# Nanobody variants against S-adenosylhomocysteine hydrolase

The target was S-adenosylhomocysteine hydrolase from Pseudomonadota.

Target sequence: MKLEDRMSRSIKQRAGVVVLRSDFADMASDSQIGRVLARFVDDGMLVRVSKGAFAKTRINKFTGRPSPAGTLEAIAAELFRKLKISVEPSALVAEYNNGKSTQIPMGATVNTGRRRITRKVIVGSSTLMYEKDLRRTEV

Starting nanobody, numbered sequentially: QLQLVESGGGLVQAGGSLRLSCTASGSSSSMGWFRQGPGKEREFVAVILLLSGVTYYVDSVKGRFTISRDNAKNTLYLQMNSLKSEDTAVYYCAAVVRPGSDYWDYWGKGTRVTVSS

Folding the sequences together gives this model.
Amino acid sequence: MKLEDRMSRSIKQRAGVVVLRSDFADMASDSQIGRVLARFVDDGMLVRVSKGAFAKTRINKFTGRPSPAGTLEAIAAELFRKLKISVEPSALVAEYNNGKSTQIPMGATVNTGRRRITRKVIVGSSTLMYEKDLRRTEV
Amino acid sequence: QLQLVESGGGLVQAGGSLRLSCTASGSSSSMGWFRQGPGKEREFVAVILLLSGVTYYVDSVKGRFTISRDNAKNTLYLQMNSLKSEDTAVYYCAAVVRPGSDYWDYWGKGTRVTVSS
């Protein structure tokens, strides 16, 4: 079975929307895997969302064009979980969830705590934003 | 400059079948079918992603229409079975050359399908 067929089958069988280059590390060389993933992006089965990271697509029933199969927020959450990167809700989200605000949070922002996270995550025209929790004291 | 030429349209009785063809002059990343019925806006019918072979259909044609591609001949097909009068339309072939495009780059002139009761 061709590498492309093995990878396509694996993508179709996986739960979730996020696909990592590292998900296929046992199947072939890194360069072969990269070439196949690039072809899947060109085909429209996947879109790039971050370094080494892709999202599945769904066909828009009105335009007939592929679009990401999730929102920036959902894709980012799944990505960070798969990468084992801890992030927290933004201050606005935390206030809303705790009942301190009735304003529904806008935009896709996550709290990085004291960690330095510079990873760029883009879904469609939207870019993930970061904020830091600077109130944690060093003692 | 991709050229798309549809063929196979015609008059067919309800319940009948028809196969449309679209020949492309070059390579593309995806191809699909649209249609425009009398007095209606153009609507999406089906698409095939050319590498993966993944297909999608508008709900009204699922189970009746099958999109396929012969990559060696650069030819897209639409097999239309169990045709209904509401399938009467001009059918357009469309293609995307630039990956990631939100729109269709190239369109054929269309082929007319008339389904009589």

All structures and changes in binding described here were computed, and none has been tested experimentally.

## Contacts around target residues D42–D43 and I59–R65

The first variant, V54W+P99H, used the starting nanobody as its template. Binder V54 had no stable target contact, while P99 rested against target D42. Computed binding stayed about the same, and the template was kept. W54 reached target K12 and M45, and H99 met target V41, D42, G44 and P66, so a wider set of contacts brought no evident benefit.

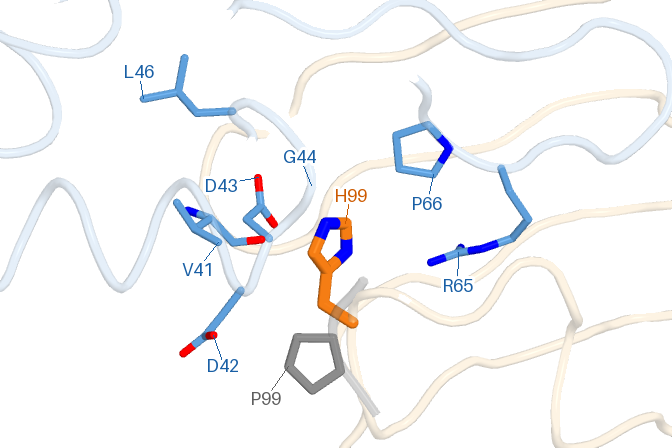
P99H near target V41–G44, L46, R65 and P66, with the old side chain gray, the new one orange and target residues blue. These views use one predicted model apiece and draw its polar contacts as dashes; the discussion ignores those that don't recur across predictions.

W104D replaced a tryptophan that hydrogen-bonded to the backbone of target T63 and lay against G64 and R65. Computed binding went down, and W104 was retained. The variant could not be placed reliably on the target. A small carboxylate probably could not replace the broad indole surface, even beside a positive arginine.

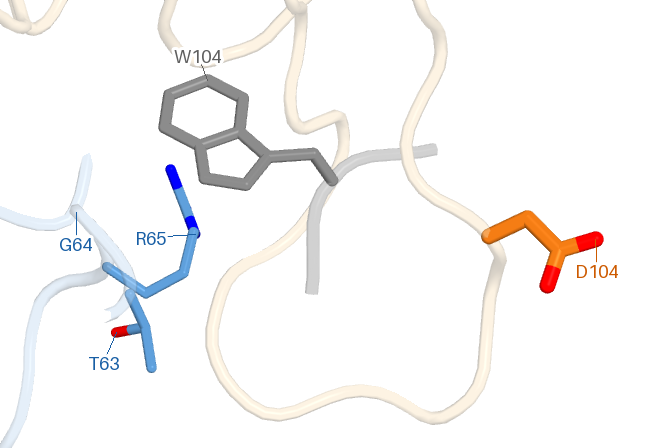
W104D, overlaid on the template's pose, with target T63, G64 and R65.

In V47T+S52F, the original valine touched target I59, and the serine made backbone and side-chain hydrogen bonds to target D43. The pair lowered computed binding and was dropped. Modeling gave no dependable arrangement for the complex. Either added polarity beside I59 or exchange of the serine hydroxyl for a bulky ring could have been responsible.

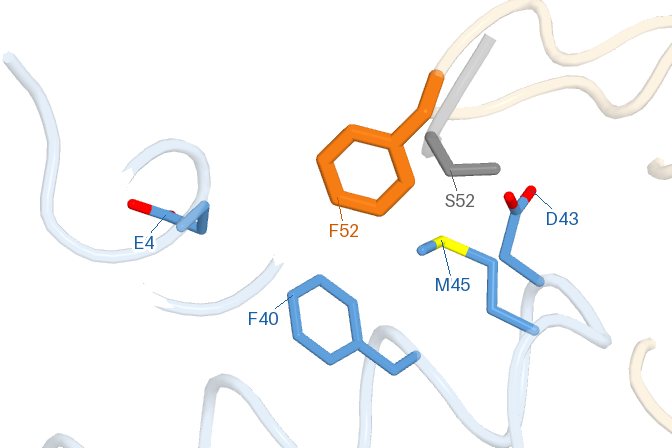
S52F with target E4, F40, D43 and M45.

L51K changed a leucine that contacted target R39 and D43 and formed a backbone hydrogen bond to D43. Computed binding went up, making this variant the template. K51 kept both interactions with D43 but no longer touched R39. Its positive charge may have suited the acidic surroundings, although no salt bridge appeared.

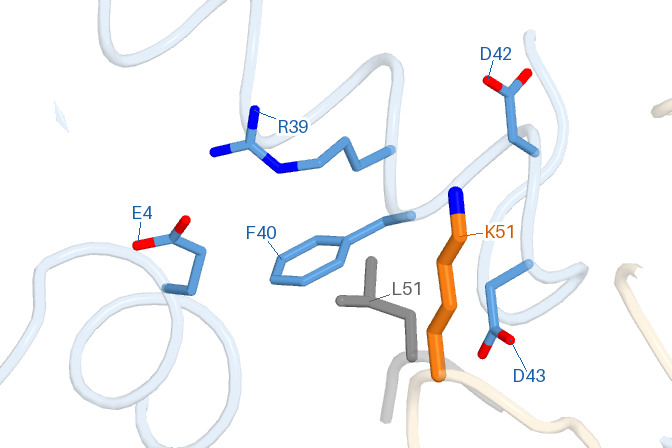
L51K with target E4, R39, F40, D42 and D43.

L49Y+S101Y altered a leucine lying against target D43 and a serine with a backbone hydrogen bond to target R65. Computed binding fell sharply, and neither substitution was kept. No convincing complex emerged. One or both aromatic rings may have been too large for these sites.

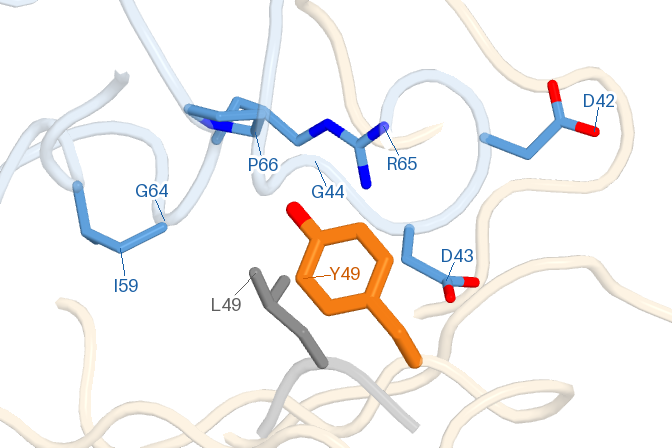
L49Y with target D42–G44, I59 and G64–P66.

## The target helix ending at D42 and D43

S29R replaced a serine that only grazed target D42 and D43. A large drop in computed binding followed, leaving the template unchanged. Although arginine complements these acids in charge, the variant had no well-defined position on the target, so contacts could not explain the loss.

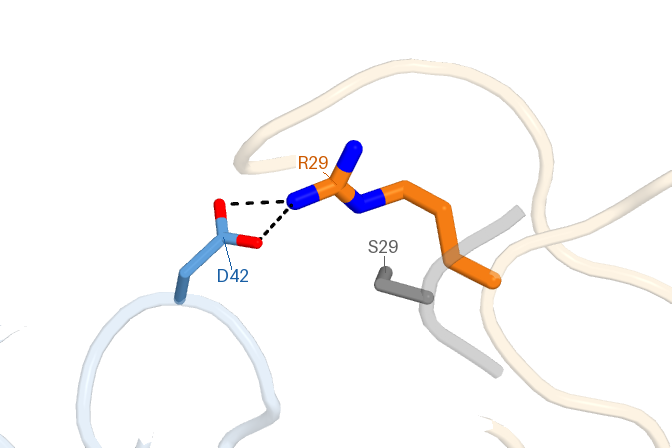
S29R beside target D42.

K51G+D102P removed the lysine side chain resting on target D43 and an aspartate in marginal contact with target R65. Computed binding rose, and both substitutions entered the template. G51 preserved the backbone hydrogen bond to D43, P102 remained at the fringe of R65, and binder G100 gained a backbone-to-backbone hydrogen bond with target D42. Proline may have steadied its loop, but the effects of the two substitutions were not separated.

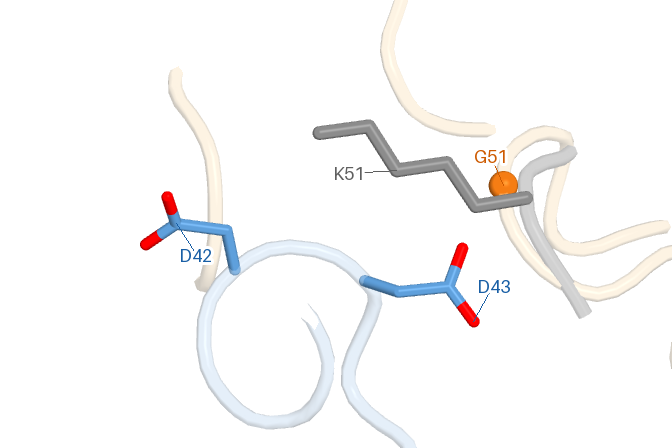
K51G with target D42 and D43.

S29R was then tested in this template, where the serine brushed only target D43. Computed binding went down, so S29 stayed. R29 lay against target D42 and formed a salt bridge with it, while binder P99 and G100 lost their contacts with that residue. The arginine appeared to displace interactions worth more than its own.

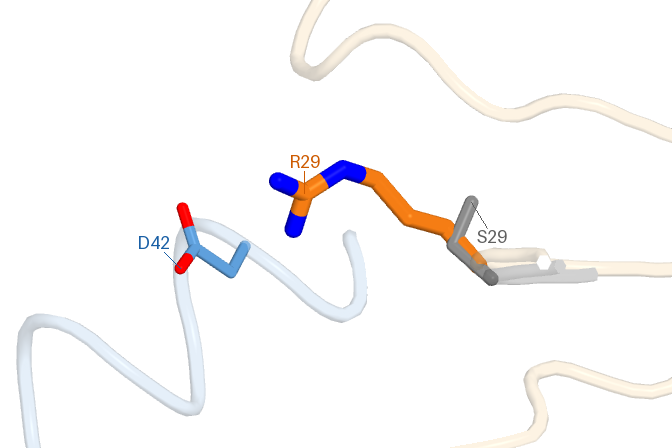
S29R in the template containing G51 and P102, with target D42.

S30Q+G51F changed a serine hydrogen-bonded to target R65 and the glycine whose backbone bonded to target D43. The pair raised computed binding and was carried forward. Q30 kept the bond to R65, added one to the D43 backbone and touched target D43 and P66. F51 retained its backbone bond and spread across target E4, R39, F40 and D43.

Nearby, binder L49 and S52 gained contact with target M45, and S52 also reached F40. Binder Y56 lost contact with target K61, and binder G100 lost its bond to target D42. The longer reach of glutamine and the aromatic surface of phenylalanine plausibly outweighed these losses, though this comparison could not divide the credit.

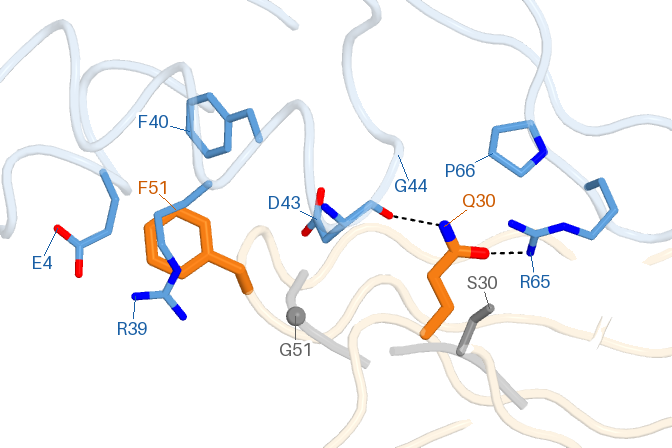
S30Q+G51F with target E4, R39, F40, D43, G44, R65 and P66.

S29D introduced an acid where serine still made only glancing contact with target D42 and D43. Computed binding declined, and the variant was set aside. D29 lay against both aspartates, and binder L49 gained contact with target G44. Repulsion between like charges probably exceeded any benefit from closer packing.

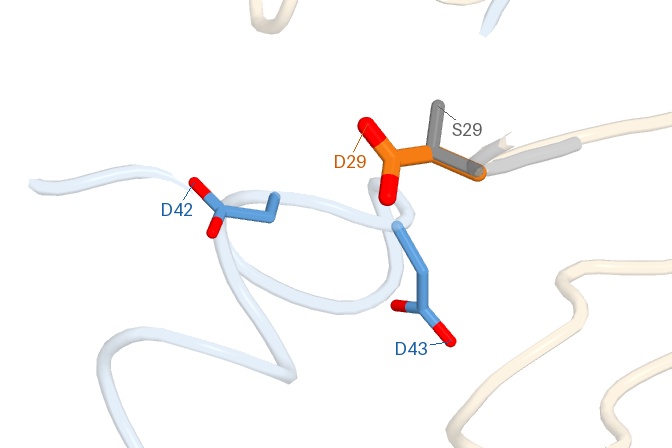
S29D with target D42 and D43.

S29L placed leucine at the same lightly engaged position. Computed binding went up, and this variant became the template. L29 settled against target D42. Given the arginine and aspartate results, the site seemed to favor an uncharged side chain that added packing without disturbing neighboring contacts.

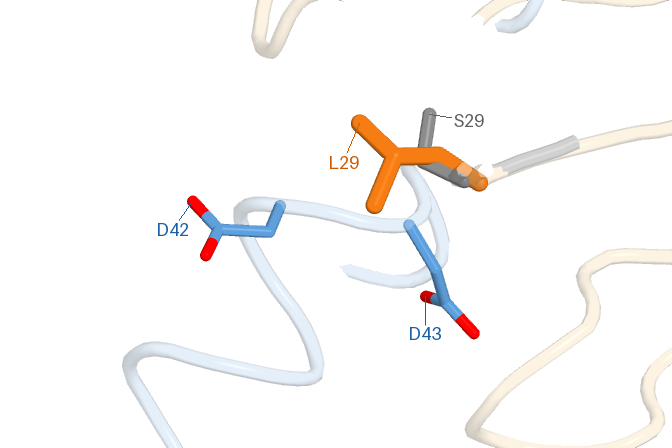
S29L with target D42 and D43.

F51K exchanged the ring covering target E4, R39, F40 and D43 for lysine. Computed binding dropped steeply, and F51 was retained. K51 kept the backbone hydrogen bond and touched R39 and D43, but not E4 or F40. Lysine had outperformed leucine in an earlier template, yet here it fell well short of phenylalanine, probably because a flexible chain could not reproduce the ring's broad packing, especially against target F40.

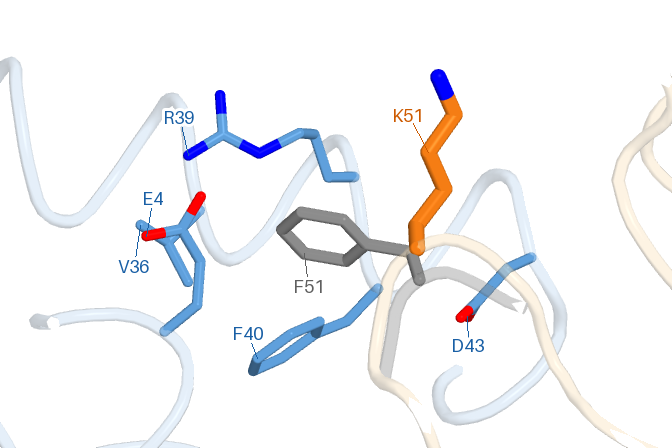
F51K with target E4, V36, R39, F40 and D43.

## The surface around target R65

V96I enlarged a valine that sat against target R65. This reduced computed binding, and the template kept its valine. I96 touched the same residue, so the contacts offered no explanation, although the extra carbon may have fitted poorly in a confined space.

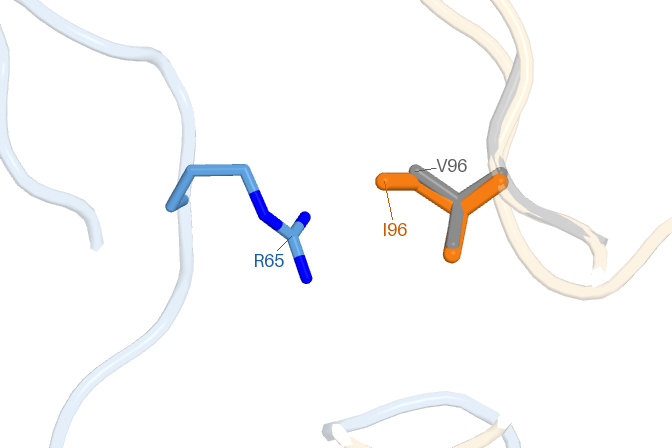
V96I beside target R65.

Y103G removed a tyrosine side chain that only skimmed target R65. Computed binding was essentially unchanged, and the substitution was not adopted. G103 was similarly peripheral, suggesting that the ring contributed little to the interface.

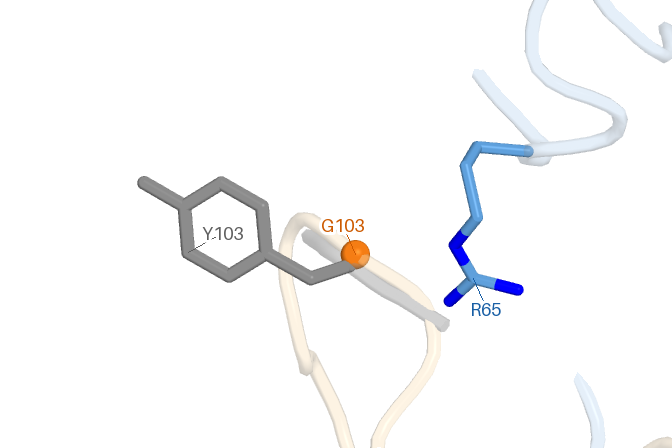
Y103G beside target R65.

V96H put histidine in place of the valine packed against target R65. Computed binding went down, and V96 remained. H96 kept the contact and added a hydrogen bond to R65, while binder Y56 gained hydrogen bonds to target T57. As with isoleucine, a larger side chain may have fitted less well, a cost that the new bonds apparently did not repay.

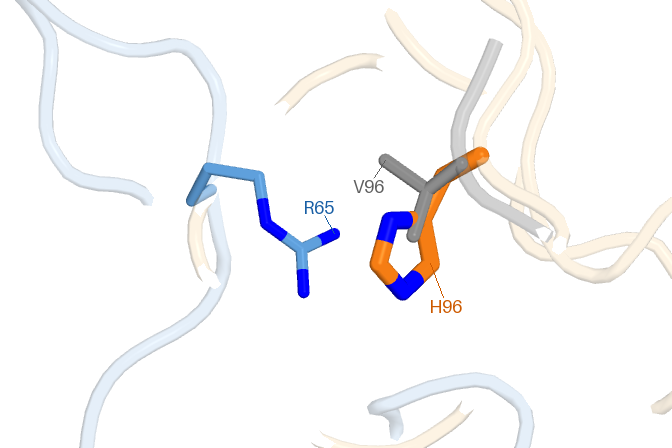
V96H beside target R65.

## The interface as a whole

The best design was the S29L variant, which carried S29L+S30Q+L51F+D102P relative to the starting nanobody. Its computed binding was far above that of the start, and its interface was predicted with confidence.

Final sequence: QLQLVESGGGLVQAGGSLRLSCTASGSSLQMGWFRQGPGKEREFVAVILLFSGVTYYVDSVKGRFTISRDNAKNTLYLQMNSLKSEDTAVYYCAAVVRPGSPYWDYWGKGTRVTVSS

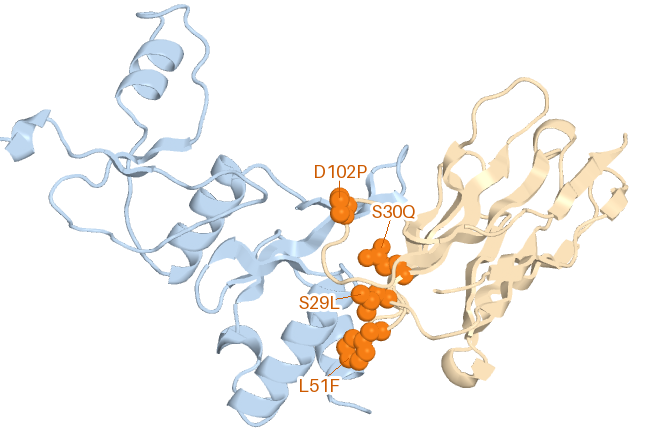
The final complex, with the target pale blue, the binder pale orange and the side chains that differ from the start shown as orange spheres.

The predictions favored a binder that engaged both the target helix ending at D43 and the target stretch from I59 to P66. On the helix, they preferred phenylalanine at binder position 51, reaching target E4 and F40, and uncharged leucine at binder position 29, against target D42. Small, polar S52 of the binder hydrogen-bonded to target D43, with binder L49 and P99 packing nearby. Glutamine at binder position 30 linked target D43 and R65, although it, like P102, was tested only as part of a pair.

Along the second stretch, the favored binder kept the large aromatic W104 and the compact V96 against target R65, together with a backbone hydrogen bond from binder S101. Binder F44, V47 and Y56 supplied a hydrophobic surface for target I59.

The predictions disfavored either charge at binder position 29, lysine in place of F51, larger residues at 96 and aspartate at 104, as well as the pairs V47T+S52F and L49Y+S101Y. An added salt bridge or hydrogen bond was not enough to raise computed binding, which appeared to depend more on side chains fitting the available space and preserving the main contacts around them.